Scientist: The target is an AraC family transcriptional regulator, or possibly one domain of it: MSRTSFTLKFKEKVAVFAIEYLTRWRMTVAGDRLVNSSTSVSAIARSLGYESQSAFSAAFKRVKGCSPRQYGPDGQSVGGAALVN

The starting design is an antibody Fv: VH: EVQLQESGPSLVKPSQTLSLTCSVTGDSITSDDWSWIRKFPGNKLEYMGYIFGDGYTNYHPSLKSRISITRDTSKNQYYLQLNSVTTEDTATYYCASEESLVWGAGTTVTVSS VL: DIVLTQSPATLSVTPGDSVSLSCRASQSVYDNLHWYQQKSHESPRLLIKYASTLASGIPSRFSGSGSGTDFTLSINSVETEDFGMYFCQQDYTNTQTFGGGTKLEIK

Structure prediction before any mutation:
Amino acid sequence: MSRTSFTLKFKEKVAVFAIEYLTRWRMTVAGDRLVNSSTSVSAIARSLGYESQSAFSAAFKRVKGCSPRQYGPDGQSVGGAALVN
Amino acid sequence: EVQLQESGPSLVKPSQTLSLTCSVTGDSITSDDWSWIRKFPGNKLEYMGYIFGDGYTNYHPSLKSRISITRDTSKNQYYLQLNSVTTEDTATYYCASEESLVWGAGTTVTVSS
Amino acid sequence: DIVLTQSPATLSVTPGDSVSLSCRASQSVYDNLHWYQQKSHESPRLLIKYASTLASGIPSRFSGSGSGTDFTLSINSVETEDFGMYFCQQDYTNTQTFGGGTKLEIK
């Protein structure tokens, strides 16, 4: 393996790691906002640089194990929430 | 391209339940979030609430005691129920997509004896 | 609730004029503000999303600017099909709100 080939492969691995770390950090920030504020899923996704709510929701579900819409504070529910927005 | 169409009665008596249907074509209702909005006489708009693609709901606080938004994914439809209506609920009701920001044509509902 | 205040309430112009419509928010909505046109008996039509992004199929004579609390919709050289109601919407919070609207009418 040439030095040029090794350097390129090393840079690729560092970039992948940095992207995954940033994604996990962003999902932590998103989770905190979903629990602690009245900010909409649309606004949270936008503030984190997502062009679509679908892309944001997929990333959030992968990292947090549930959709952003399910993550919020206790009392959110399907089809009849008693929560105050 | 997504399209939305409201349907339901144009006249409802006070104290009854207003029930409306939104039929969605061009997209699955599980891939977006969907809302109900109404326009009162005098052109004031009120956001009533939405149902997420995963079925969770969020309602305007002033309506939460009497509103219900539900869906049927097999029909690609979602629904508004507003209980105990009064003449102040007379309005044009719209369904809308939250991600694509597309609205239906609206349906006018009059609440009158 | 976040109050959106639109001004003027009515704007009378001649085709060919250039106009600006204002929407002010009672607190920051960042760029989570959208502009719509609604003509009689029609669905609202999205013009501008996220303060400044022109919606698909909308003529380039429409543009949006602003962020935070002060937003402007501009129409360069108004055409006869542009007369109607214009309103802003914020979706920064779960309790979304709308402006009172500006009626654009022929002078």

How does it sit?

Colleague: Every structure and outcome here is a computed prediction, with no laboratory measurement behind it. Numbering is sequential along each chain; H: and L: mark the antibody's heavy and light chains, and unprefixed residues are the target's.

In CDR-L3, L:D91, L:Y92 and L:N94 hydrogen-bond to the S38–S40 loop, mostly through backbone. L:D31 forms a salt bridge with helical R46, with L:Y50 alongside. On the heavy side, H:D33 pairs with R69, H:F52 and H:Y56 rest against R69 and Q70, and H:E99 lies against S52 and Q53.

Scientist: What happens with H:G55Y and L:Y92V?

Colleague: That variant ranks far lower, with no reliable placement. In CDR-L3, L:Y92 hydrogen-bonds to R33 and covers T39 and A43, a reach valine probably cannot match. H:G55 only grazes V78 and G79 from CDR-H2, though the edits aren't tested separately.

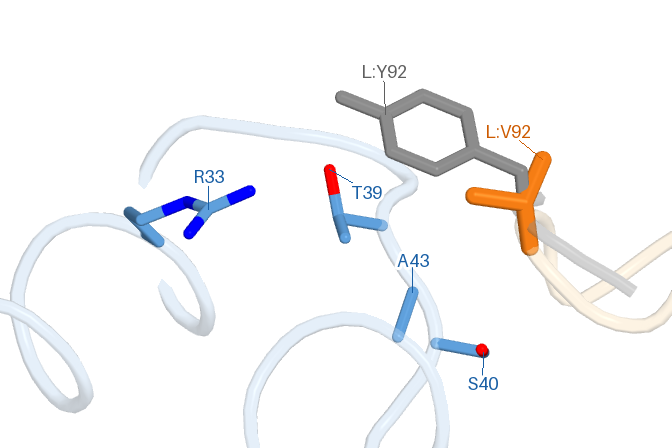
L:Y92V near R33, T39, S40 and A43, with the old side chain gray, the new one orange and target residues blue. Dashes in these pictures mark polar contacts in a single prediction; only those that persist from model to model count as bonds in the text.

Scientist: And L:N32F with L:T93S?

Colleague: The pair is computed to be unfavorable, and its pose is uncertain. L:N32 in CDR-L1 fits against A43, where a phenyl ring may be too bulky. L:T93 in CDR-L3 merely brushes the S38–S40 loop.

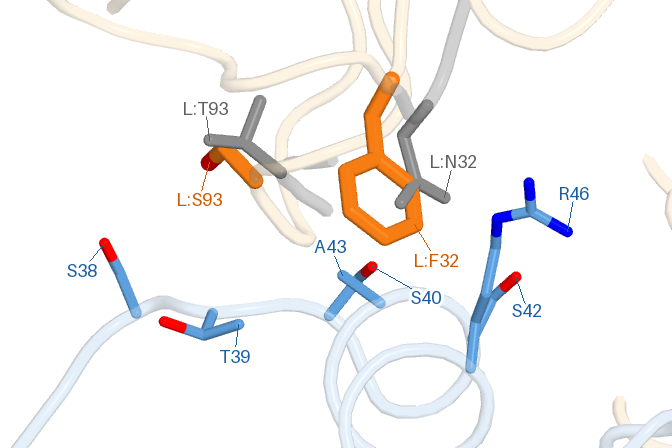
L:N32F and L:T93S beside S38–S40, S42, A43 and R46.

Scientist: How about L:D31N and L:D91P?

Colleague: This ranks lower, without a dependable pose. Asparagine keeps the shape of L:D31 in CDR-L1 but lacks the charge that pairs with R46. Proline could also distort CDR-L3 where the L:D91 backbone bonds to S40.

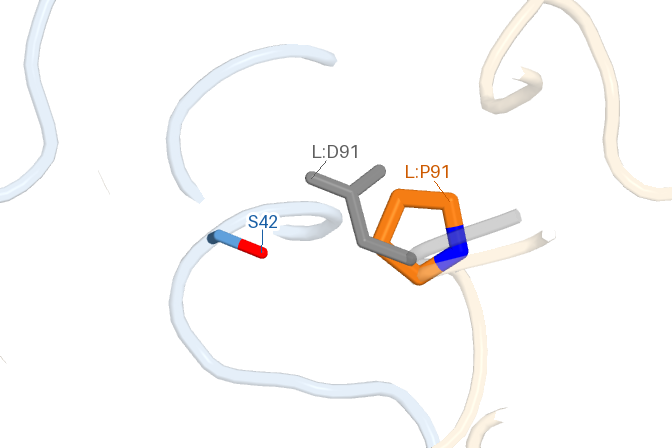
L:D91P near S42.

Scientist: Suppose we make H:D33N and L:D31A?

Colleague: The prediction is unfavorable, and the placement is unclear. The acids facing R69 from CDR-H1 and R46 from CDR-L1 disappear together, so this can't show that each salt bridge matters individually.

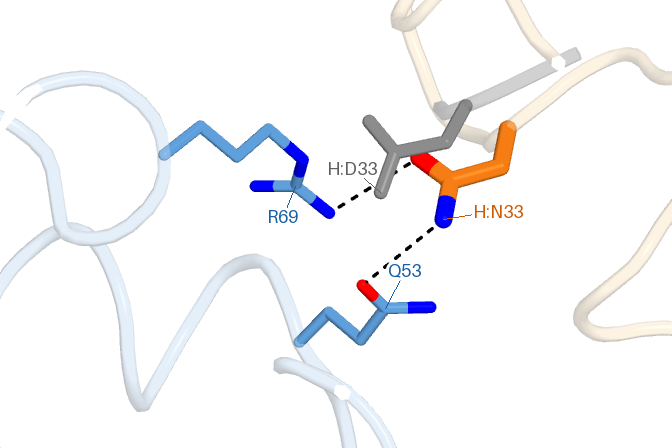
H:D33N near Q53 and R69.

Scientist: What do H:G55D and H:T57N do?

Colleague: They leave the ranking about level. In CDR-H2, H:D55 just reaches S77, while H:N57 gives up threonine's contact with G79 and its bond to the G80 backbone. The pose shifts: H:Y50 engages R69, while H:D54 loses its bond to S67 and L:N94 its packing with S40. Gains and losses may balance. The parent sequence, our best so far, stays.

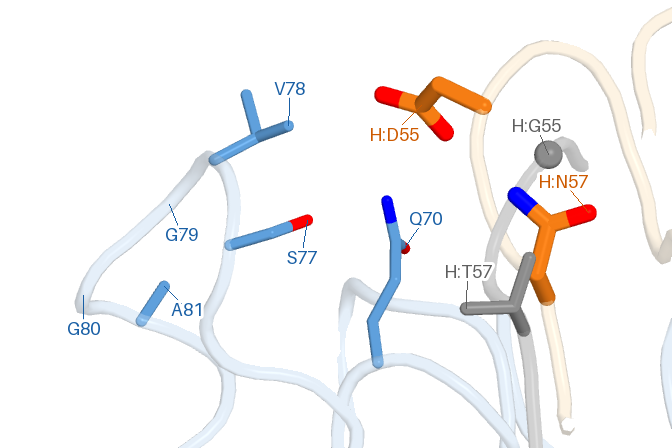
H:T57N and H:G55D near Q70 and S77–A81.

Scientist: What of L:D31Y with L:D91L?

Colleague: It ranks lower and finds no trustworthy pose. Tyrosine cannot supply the negative charge opposite R46. Leucine retains the backbone that bonds to S40, but its greasy side chain may suit this serine-rich patch poorly.

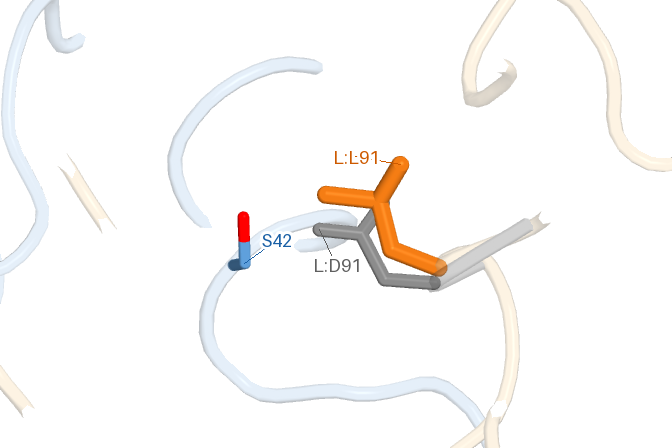
L:D91L near S42.

Scientist: And L:D31L with L:T93I?

Colleague: That is computed to be strongly unfavorable, leaving the pose unresolved. Leucine removes the charge partner for R46, and isoleucine replaces a small polar residue beside the S38–S40 loop. Either could contribute.

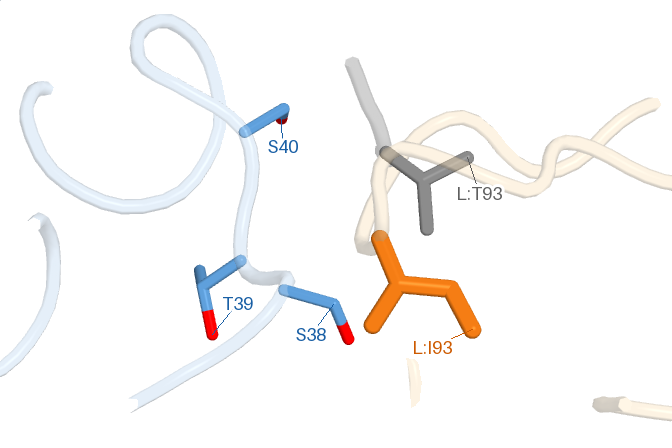
L:T93I beside S38, T39 and S40.

Scientist: Where do H:G55K and H:Y56W land?

Colleague: About even with the parent sequence, which is kept. In CDR-H2, tryptophan rests on Q70 as tyrosine did, and lysine only skims Q76. The shifted pose adds contacts with R69, S67 and S42, while others with S67, G79 and S40 go. This edge seems to accommodate larger side chains.

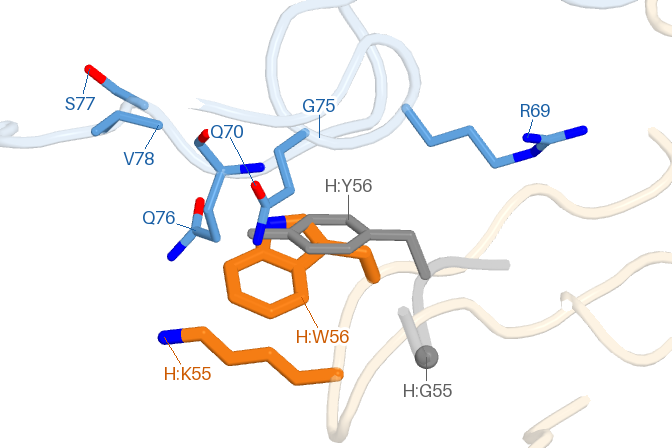
H:Y56W and H:G55K near R69, Q70 and G75–V78.

Scientist: How do H:F52R and L:N32G fare?

Colleague: They rank much lower, with no credible pose. The CDR-H2 ring at H:F52 lies against R69, an arrangement that suits arginine's flat, positive group; another arginine could repel it. Glycine also removes the L:N32 side chain that meets A43.

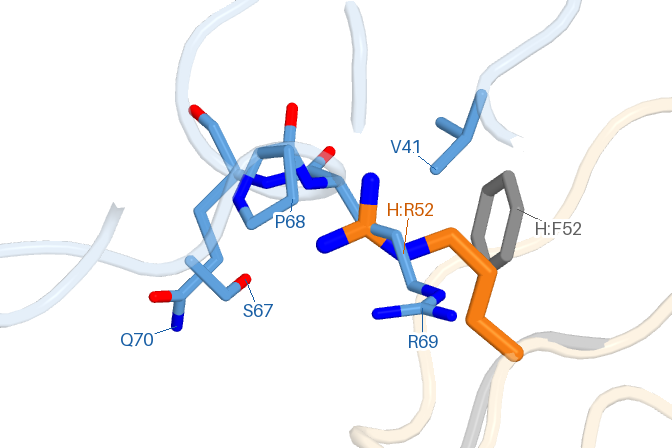
H:F52R near S67, R69 and Q70, with the variant laid onto the earlier design's pose.

Scientist: What about H:E99K and L:T93S?

Colleague: The variant is computed to be unfavorable, and its placement is doubtful. H:E99 in CDR-H3 sits against S52 and Q53, at the start of a helix, where exposed backbone NH groups generally prefer an acid to lysine. The accompanying loss of a methyl at L:T93 isn't assessed alone.

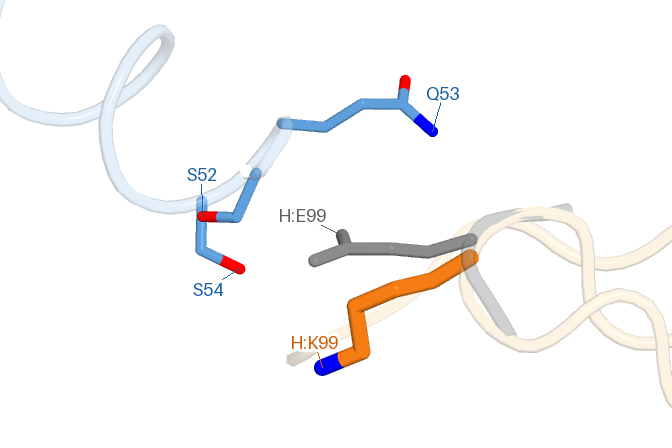
H:E99K near S52, Q53 and S54, with the variant laid onto the earlier design's pose.

Scientist: And H:Y56T with H:T57D?

Colleague: The ranking is essentially unchanged, so neither is kept. The pose moves, H:T56 hardly reaches Q70, and H:D57 lets go of G79 and G80. Those original CDR-H2 contacts appear dispensable here.

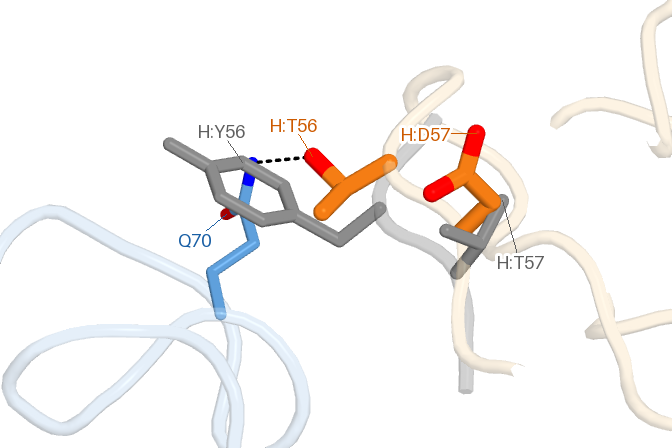
H:Y56T and H:T57D near Q70, with the old binder laid onto the new pose.

Scientist: What comes of H:F52W and H:N58R?

Colleague: This variant ranks higher and becomes the parent sequence. Tryptophan keeps the R69 contact and extends to S57, while H:R58, also in CDR-H2, lightly meets D74 where asparagine had no lasting contact. The pose shifts and H:T57 leaves G79. A broader ring and a positive charge near an acid could both help.

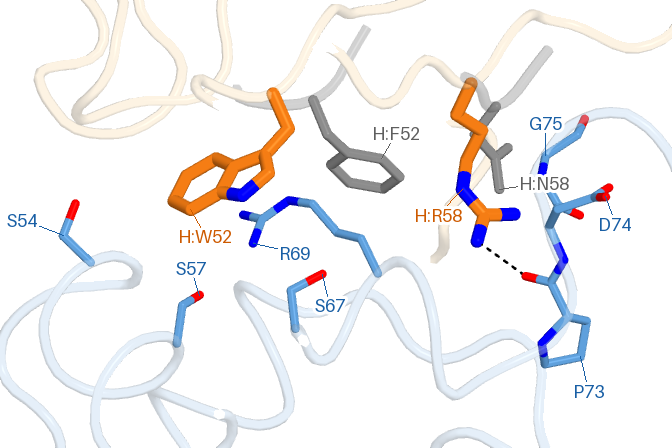
H:F52W and H:N58R near S57, S67, R69 and D74.

Scientist: From there, H:Y59I and L:D31F?

Colleague: They rank far lower, and no pose is well supported. L:D31 both rests against R46 and pairs with its charge, and phenylalanine cannot form that salt bridge. H:Y59 in CDR-H2 has no consistent target contact, so any effect there is probably indirect.

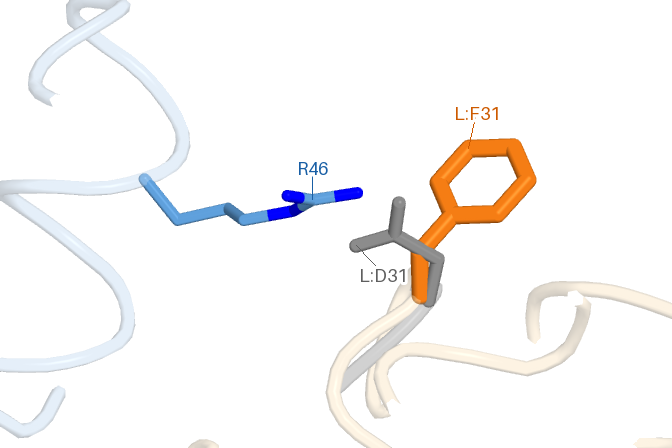
L:D31F near R46, with the variant laid onto the earlier design's pose.

Scientist: How about H:W52F with H:E99I?

Colleague: That is computed to be highly unfavorable, with the placement uncertain. In this parent sequence H:E99 hydrogen-bonds to S52 and S54, which isoleucine's side chain cannot do. Returning to phenylalanine also shrinks the ring against S57 and R69, although the starting design holds a pose with it, which casts suspicion on H:E99I.

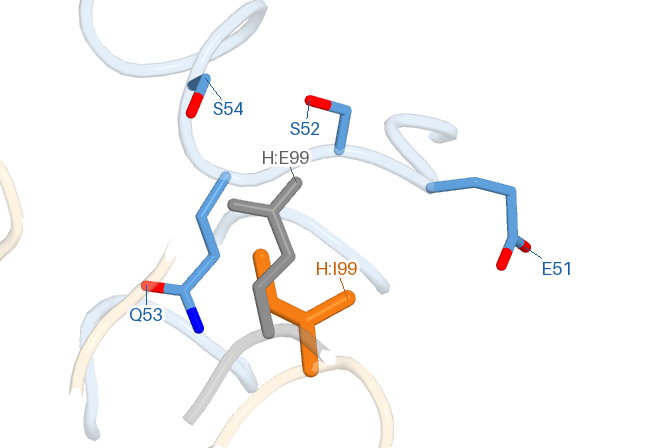
H:E99I near E51, S52, Q53 and S54.

Scientist: What do H:Y56F and L:Y50F give?

Colleague: A higher ranking, and both carry forward. Each removes a hydroxyl and keeps the ring. H:F56 stays against R69 and Q70 and adds G75, while L:F50 in CDR-L2 stays against R46. Elsewhere, H:D33 now nestles against R69 and L:N32 hydrogen-bonds to S42. The rings seem sufficient, though the credit can't be divided.

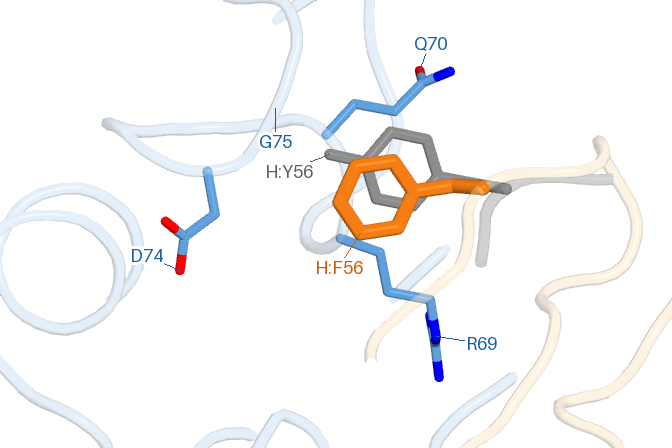
H:Y56F near R69, Q70, D74 and G75.

Scientist: And H:D33S with H:R58Y?

Colleague: The combination ranks lower. Serine gives up the salt bridge with R69 and only grazes Q53; tyrosine loses the bridge that H:R58 makes with D74 in this parent sequence. H:W52 gains Q53, but H:F56 leaves Q70 and H:E99 loses its bonds to S54. The cost may come from either edit or from these knock-on losses.

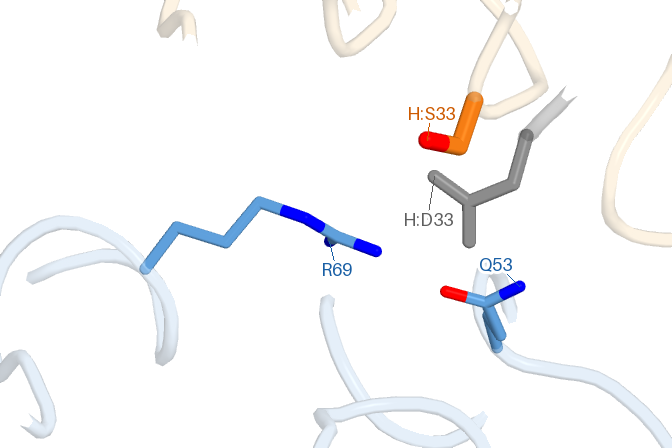
H:D33S near Q53 and R69.

Scientist: What happens with H:Y50W and L:T93I?

Colleague: The result is computed to be very unfavorable, with no convincing pose. H:Y50 in CDR-H2 lies against R69, and tryptophan might crowd that spot. L:T93I again puts a larger nonpolar group beside S38 and S40. Both variants containing it fall sharply, but each has a second edit.

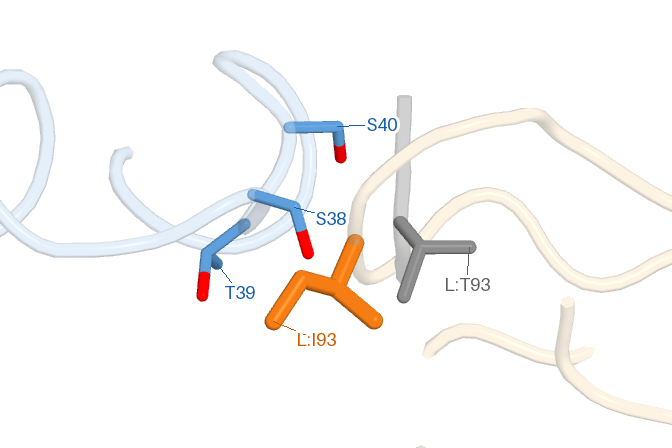
L:T93I beside S38, T39 and S40, with the variant laid onto the earlier design's pose.

Scientist: How do H:S31T and H:D33G do?

Colleague: They rank higher, and both join the parent sequence. In CDR-H1, H:T31 brushes S54 just as serine did, and glycine abandons the R69 salt bridge. The pose shifts, bringing H:W52 against Q53 and L:D31 against R46. That bridge to R69 is evidently not required. Glycine may give the loop room to settle, but the contacts don't fully explain the gain, and neither edit is isolated.

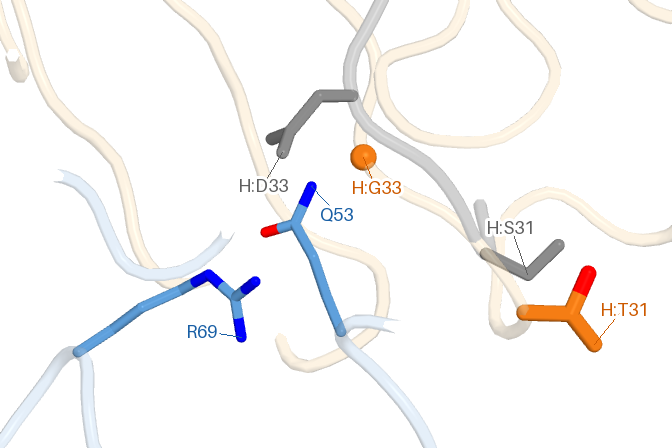
H:D33G and H:S31T near Q53 and R69.

Scientist: Which design is best overall?

Colleague: That one, which ranks far higher than the start and has a confidently predicted interface. It carries H:S31T, H:D33G, H:F52W, H:Y56F, H:N58R and L:Y50F.

Its sequence is: VH: EVQLQESGPSLVKPSQTLSLTCSVTGDSITTDGWSWIRKFPGNKLEYMGYIWGDGFTRYHPSLKSRISITRDTSKNQYYLQLNSVTTEDTATYYCASEESLVWGAGTTVTVSS VL: DIVLTQSPATLSVTPGDSVSLSCRASQSVYDNLHWYQQKSHESPRLLIKFASTLASGIPSRFSGSGSGTDFTLSINSVETEDFGMYFCQQDYTNTQTFGGGTKLEIK

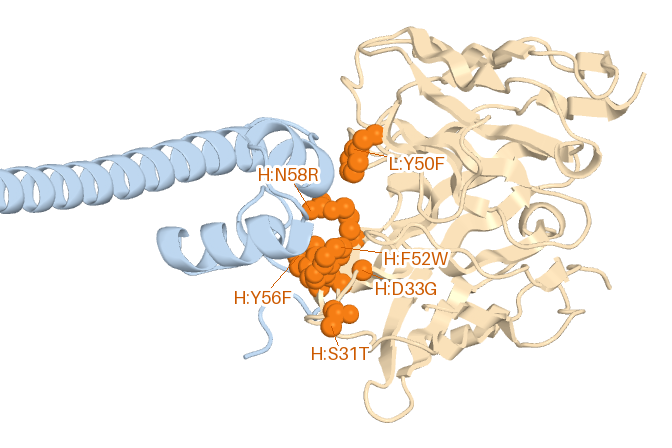
The whole final complex, with the target pale blue, the binder pale orange and side chains that differ from the start as orange spheres.

Scientist: So what does this target want from a binder?

Colleague: The predictions favor aromatic rings around R69, from H:Y50, H:W52 and H:F56, with the latter pair also covering Q53 and Q70. An acid at H:33 is optional. At R46 they favor an acid, L:D31, beside the ring of L:F50; every variant replacing that acid ranks lower, though always with another edit.

They also favor H:E99 bonding to the Q53 and S54 backbone and the S54 hydroxyl, and compact, polar L:N32 at S42 and A43. CDR-L3 is best left intact, with L:D91, L:Y92 and L:N94 bonding along S38–S42 and the tyrosine covering T39 and A43.

H:55 through H:57 tolerate several changes. With the caution that all edits come in pairs, the predictions argue against positive charge at H:52 or H:99, nonpolar replacements for L:D31, L:D91 or H:E99, shrinking L:Y92, and extra bulk at L:32, L:93 or H:50.